Nanobody swaps against a B12-binding domain-containing protein

Target, a B12-binding domain-containing protein from the Terrabacteria group: MAQQRKKIKVLLAQFPLETHSRGMFTVAGQLRDAGMEVVLIGNELPERVIETAIQEDVDVIGISTYCGGELALGSDLLKAAEEKGIKDSTVFLMGGIFPPKDIPKLKEMGFSNTFLSATREEIVSCIEKAVAEKRGAS

Starting nanobody (VHH): QVQLQESGGGLVQPGGSLRLSCAASGDVSSIQRMGWYRQSPGKQRELVATISSNGVTYHVYSVKGRFTISRENAKNAWYLQMNSLKPEDTGVYYCHARRIGLPSSWGQGTQVTVSS

The two are predicted to dock like this:
Amino acid sequence: MAQQRKKIKVLLAQFPLETHSRGMFTVAGQLRDAGMEVVLIGNELPERVIETAIQEDVDVIGISTYCGGELALGSDLLKAAEEKGIKDSTVFLMGGIFPPKDIPKLKEMGFSNTFLSATREEIVSCIEKAVAEKRGAS
Amino acid sequence: QVQLQESGGGLVQPGGSLRLSCAASGDVSSIQRMGWYRQSPGKQRELVATISSNGVTYHVYSVKGRFTISRENAKNAWYLQMNSLKPEDTGVYYCHARRIGLPSSWGQGTQVTVSS
């Protein structure tokens, strides 16, 4: 019996004013090597990220941030997702570095935490688990 | 495991109206989001409108106020009411159903042509 493999489709973006993109390119390569489809966009405002996600029909939105604003811009992103009806059908991840006190708040909004500089297996496993959980929660 | 069938396309004059229908069968209770996309010759498919399982709608700016996405739960059907049609609305319209992490389901497309 042939098993059709579907690709998890991931949108990767940075919020405005982020200047460190090398990590995001590395992650994009790792996800592609693991068989995922990756749409890589530059620095964008939350509403534009959500519009692109709907247009590209993605499963996952991953945001990279190192320069602060994770709470305010993360909240704006999830508000836009809820307003456009995709919050319940999309996985939201945030990578980078945050004060530890922000991690519980980000999770409450609907983001997964970033983890240590991770192997491909750790990043891929996180995405696969999150997608499966969101599909089962329906 | 979701099958989609569009209908209602056709030729119409500018300013006219059409109503597209999408009938869904199979595992319809698991659909998280339905949408309409369109594709003009030589262009990439573009979003038109979506409706979530909770009834939250989103319409792109170019159709807002003219097009309305809706659903009829009793018939497992979704609609796109298109009013005040313009030549730039010409294209093939596709119904779309999403379950996260699974391949999207697409209809075969229905042609909409707006010309005098």

The target site includes helical residues Ile54, Gln55, Lys84, Lys134 and Arg135, an acidic loop carrying Asp57 and Asp59, and a loop running from Gly85 to Thr90. The nanobody meets it with its binding loops (CDR1, CDR2 and CDR3) and part of its framework. Numbering is sequential along each chain, not by an antibody scheme, and every swap is in the binder. All structures and effects on binding are computed, not measured.

Trial 1. Which better describes the p.Gln32Leu variant: a stronger predicted binder than the starting design, or a weaker one? Result: A weaker one, so the start remains the current lead. In CDR1, Gln32 rests against target Ser89 and hydrogen-bonds to target Ser138. Leucine touches both serines but cannot form that bond, which may explain the loss.

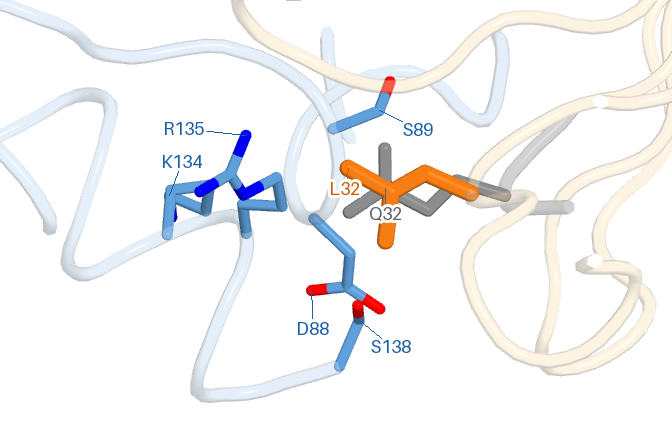
The p.Gln32Leu swap near target Ser89 and Ser138, with the old side chain gray, the new one orange and target residues blue. Dashes in these pictures mark polar contacts in a single prediction; only those that persist from model to model count as bonds in the text.

Trial 2. Is the p.Ser52Pro variant predicted to bind more strongly? Result: No, more weakly, and it is dropped. Ser52 in CDR2 lies against target Gly85, whereas the variant cannot be placed reliably. Proline restricts the backbone and may distort this loop.

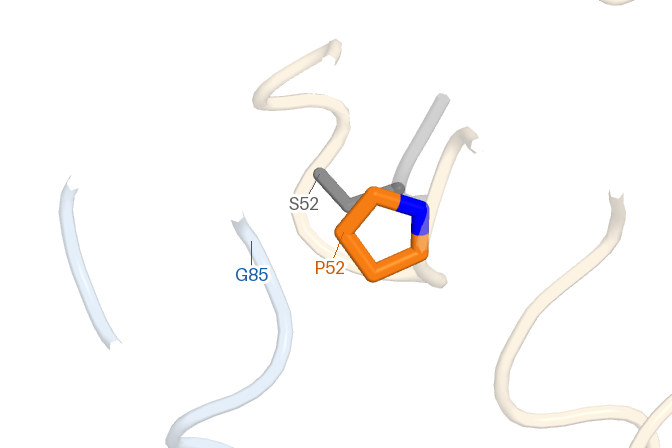
The p.Ser52Pro swap beside target Gly85.

Trial 3. What happens to binding when the binder carries p.Arg98Ser + p.Ile100Phe? Result: Predicted binding improves, and this becomes the current lead. In CDR3, Ser98 gives up arginine's salt bridges to target Asp57 and Asp59 but hydrogen-bonds to Asp57. Phe100 keeps isoleucine's packing against target Asp59, Lys134 and Arg135, and trades Thr90 for Ser89 and Val131. The larger ring may fill this patch well enough to offset lost hydrogen bonds, including those from binder His96 and Gly101, but neither swap is tested alone.

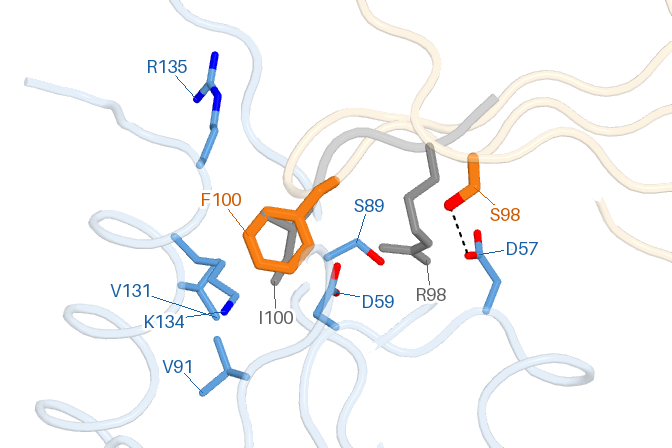
The p.Arg98Ser + p.Ile100Phe swaps among target Asp57, Asp59, Val131, Lys134 and Arg135.

Trial 4. Is p.Thr50Ile + p.Ser52Ile expected to bind more strongly than the current lead, or more weakly? Result: Far more weakly, so the lead stands. In CDR2, Thr50 only grazes target Ile54 and Lys84, while Ser52 meets target Gly85. The variant has no dependable bound model. The bulkier isoleucines may crowd this surface, though their effects cannot be separated.

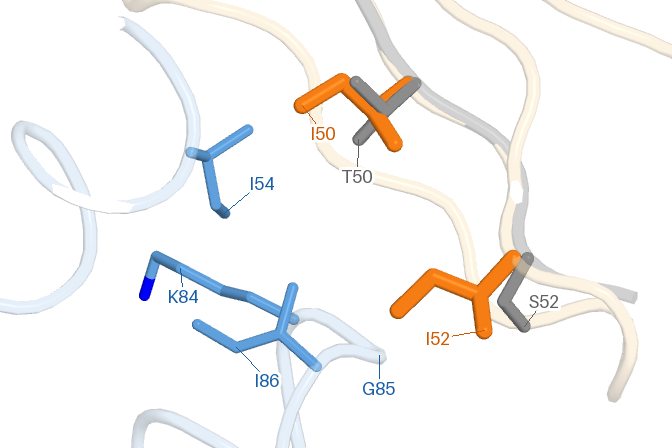
The p.Thr50Ile + p.Ser52Ile swaps overlaid on the earlier design's pose, with target Ile54, Lys84 and Gly85.

Trial 5. Is p.Ser52Asn + p.Pro103Ala a stronger binder in the model? Result: Yes, stronger, and both swaps are carried forward. Binder Asn52 still lies against target Gly85 and adds a hydrogen bond to its backbone. In CDR3, Pro103 packs against target Gln4, whereas Ala103 merely brushes Gln4 and Lys6. Binder Gly101 also regains its backbone bond to target Asp59. The new amide, a more flexible CDR3, or both could be responsible.

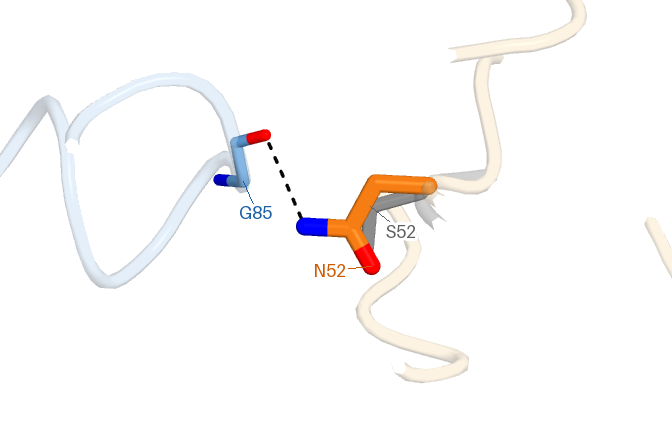
The p.Ser52Asn swap beside target Gly85.

Trial 6. How does binding respond to p.Asn54Arg? Result: Predicted binding stays about level, and the swap is not kept. Asn54 in CDR2 hardly reaches target Asp88, while arginine forms salt bridges with target Glu82 and Asp88. The cost of desolvating and immobilizing a long, charged side chain may cancel the attraction.

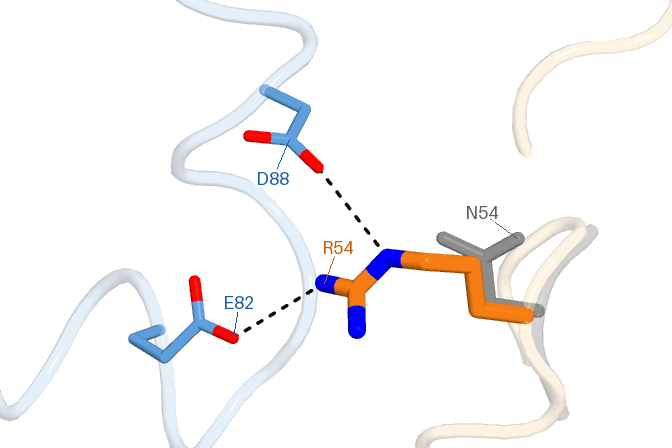
The p.Asn54Arg swap with target Glu82 and Asp88.

Trial 7. Which describes p.Arg33Trp: a stronger predicted binder than the current lead, or a weaker one? Result: A much weaker one, and it is discarded. Arg33 in CDR1 forms a salt bridge with target Asp57, leans on Ile86 and hydrogen-bonds to Ser89. With tryptophan, no trustworthy complex emerges, plausibly because a bulky, neutral ring cannot replace the charge pairing.

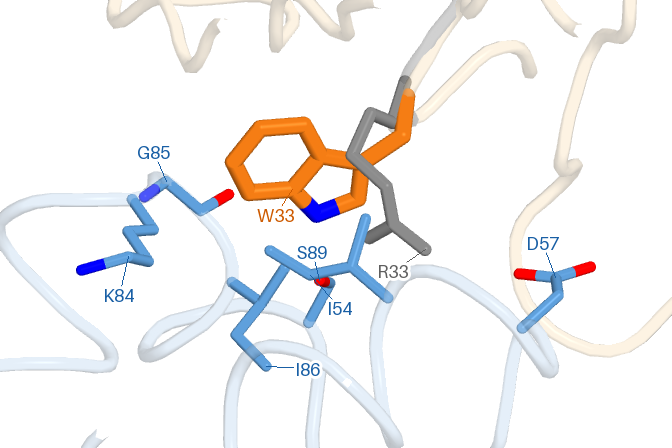
The p.Arg33Trp swap overlaid on the earlier design's pose, with target Asp57, Ile86 and Ser89.

Trial 8. Is p.Val56Ala + p.Tyr58Phe expected to be a stronger binder? Result: No, a far weaker one, so the lead is unchanged. In CDR2, Val56 covers target Gly85, and Tyr58 lies against target Ile54 and Lys84. The variant's placement is uncertain. Reduced packing at 56, the missing hydroxyl at 58, or both may matter.

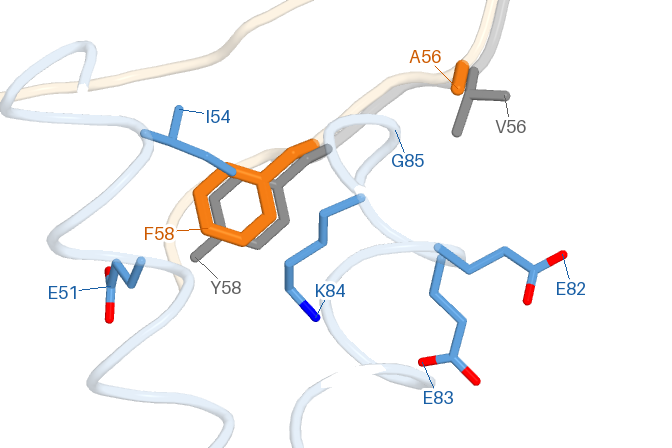
The p.Val56Ala + p.Tyr58Phe swaps near target Glu51, Ile54, Lys84 and Gly85.

Trial 9. What happens to binding with p.Leu102Pro? Result: Modelled binding deteriorates sharply, and the swap is dropped. Leu102 in CDR3 contacts target Gln3 in the current lead, but the variant finds no convincing position. Proline may force an unsuitable bend in the loop.

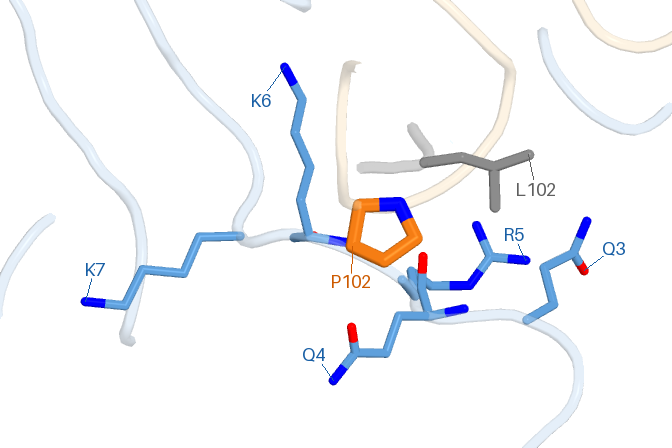
The p.Leu102Pro swap overlaid on the earlier design's pose, with target Gln3 through Lys7.

Trial 10. Is p.Thr50Ile + p.Tyr58Glu predicted to bind more strongly than the current lead, or more weakly? Result: Much more weakly, and neither swap is kept. Binder Thr50 skims target Ile54 and Lys84, and Tyr58 packs against them. The variant's contacts cannot be assigned with confidence. Glutamate probably suits that nonpolar contact poorly, but Ile50, also present in trial 4, may contribute.

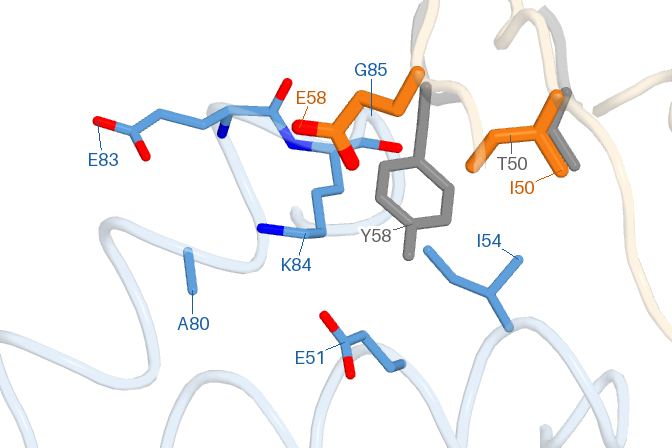
The p.Thr50Ile + p.Tyr58Glu swaps overlaid on the earlier design's pose, with target Glu51, Ile54 and Lys84.

Trial 11. Does p.Arg33Asp + p.Leu102Ile give a stronger predicted binder? Result: No, a far weaker one, and the lead holds. The swaps replace the binder's partners for target Asp57 and Gln3, and no reliable bound arrangement results. Binder Asp33 would probably repel target Asp57. That fits trial 7, although Ile102 may share the blame.

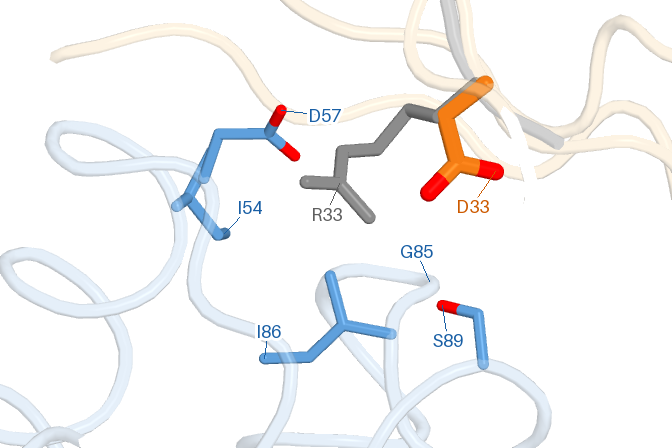
The p.Arg33Asp swap overlaid on the earlier design's pose, with target Asp57, Ile86 and Ser89.

Trial 12. What happens to binding when the binder carries p.Phe100Tyr + p.Gly101Gln? Result: Predicted binding deteriorates, so both are set aside. Binder Tyr100 hydrogen-bonds to the backbone of target Val131 and still meets Lys134 and Arg135, but loses phenylalanine's packing with Asp59, Ser89 and Val131. Binder Gln101 touches target Arg135 but lacks glycine's backbone bonds to Asp59 and Arg135. The new contacts apparently do not repay these losses.

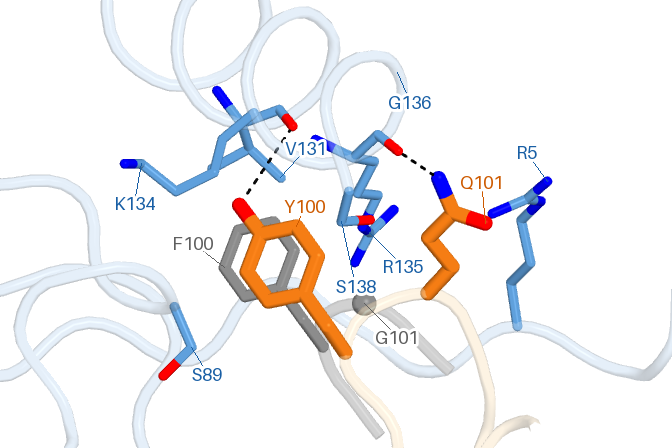
The p.Phe100Tyr + p.Gly101Gln swaps with target Ser89, Val131, Lys134 and Arg135.

Trial 13. Which better describes p.Gln32Thr: a stronger modelled binder than the current lead, or a weaker one? Result: A stronger one, and it takes the lead. In this background, glutamine and threonine alike only graze target Ser89, so local contacts do not explain the gain. Elsewhere, binder Tyr58 gains packing against target Glu51 and binder Arg45 loses its backbone bond to target Gln55, suggesting a small shift in seating.

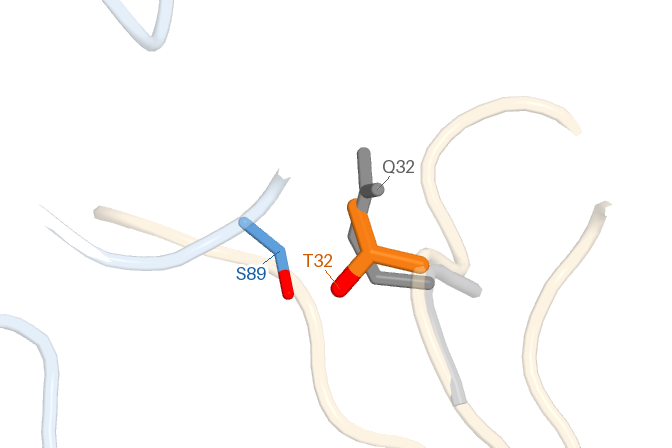
The p.Gln32Thr swap beside target Ser89.

Trial 14. Is p.Gly101Arg + p.Leu102Glu predicted to be a stronger binder? Result: No, a weaker one, and it is not adopted. Binder Gly101 bonds through its backbone to target Asp59, and Leu102 now rests against target Gln3 and Arg135. Their replacements lose these contacts and only brush target Lys6. Long, charged side chains may unseat this part of CDR3.

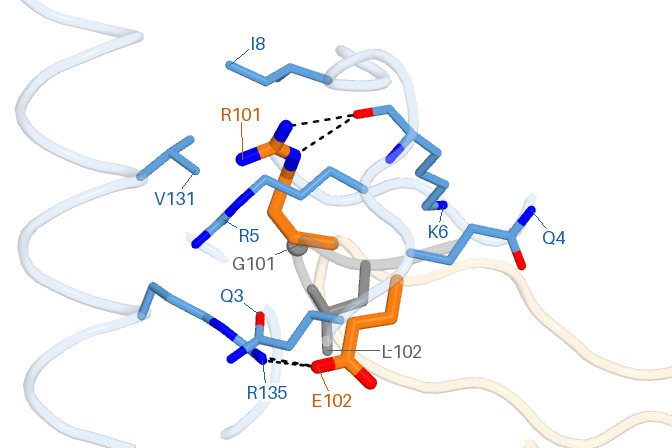
The p.Gly101Arg + p.Leu102Glu swaps near target Gln3, Lys6 and Arg135.

Trial 15. How does binding respond to p.Tyr58Asp + p.Ser104Ala? Result: Predicted binding deteriorates greatly, and the lead stays. Binder Tyr58 packs against target Glu51, Ile54 and Lys84, while Ser104 in CDR3 scarcely reaches target Asp57. The variant yields no credible complex. Replacing the ring with an acid near target Glu51 seems the likelier cause, but that swap is not isolated.

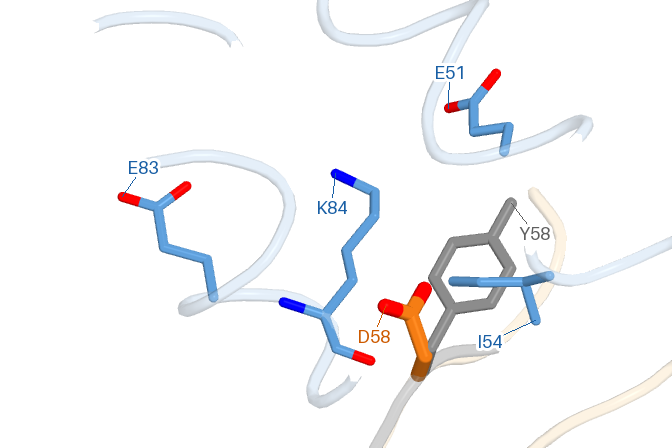
The p.Tyr58Asp swap overlaid on the earlier design's pose, with target Glu51, Ile54 and Lys84.

The best design overall comes from trial 13 and carries p.Gln32Thr + p.Ser52Asn + p.Arg98Ser + p.Ile100Phe + p.Pro103Ala. Its interface is modelled with confidence, and it is predicted to bind far better than the start.

Final sequence: QVQLQESGGGLVQPGGSLRLSCAASGDVSSITRMGWYRQSPGKQRELVATINSNGVTYHVYSVKGRFTISRENAKNAWYLQMNSLKPEDTGVYYCHASRFGLASSWGQGTQVTVSS

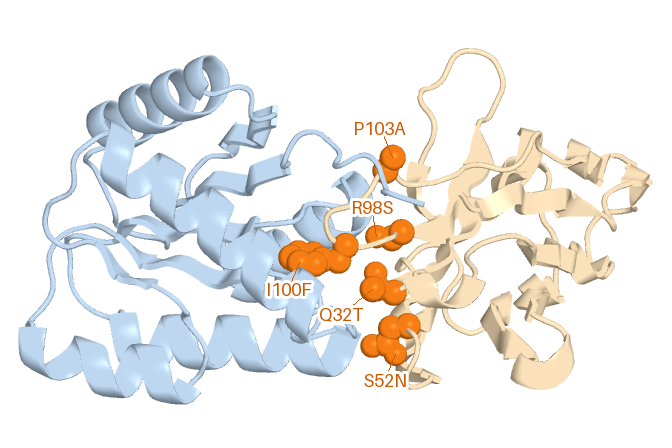
The whole final complex, with the target pale blue, the binder pale orange and side chains that differ from the start as orange spheres.

Around target Asp57, the predictions favor a positively charged Arg33 on the binder, supported by His96 and a small, polar Ser98. They favor a nonpolar Phe100 ring against target Val91, Val131, Lys134 and Arg135, followed by Gly101 bonding to target Asp59 and a hydrophobic Leu102. In CDR2, they favor the Asn52 amide and Val56 at target Gly85, with aromatic Tyr58 across target Glu51, Ile54 and Lys84. Several of these preferences rest on paired swaps, while Thr32 is the only gain shown alone. Framework Tyr37 and Leu47 contact target Ile54 and Gln55 but remain untested.

The predictions disfavor binders with proline at 52 or 102, leucine at 32, or tryptophan at 33. With less certain attribution, they also disfavor acids at 33 or 58, isoleucine at 50, long side chains at 101, and trimming Val56 and Tyr58 together. Extra salt bridges from position 54 bring no clear predicted benefit.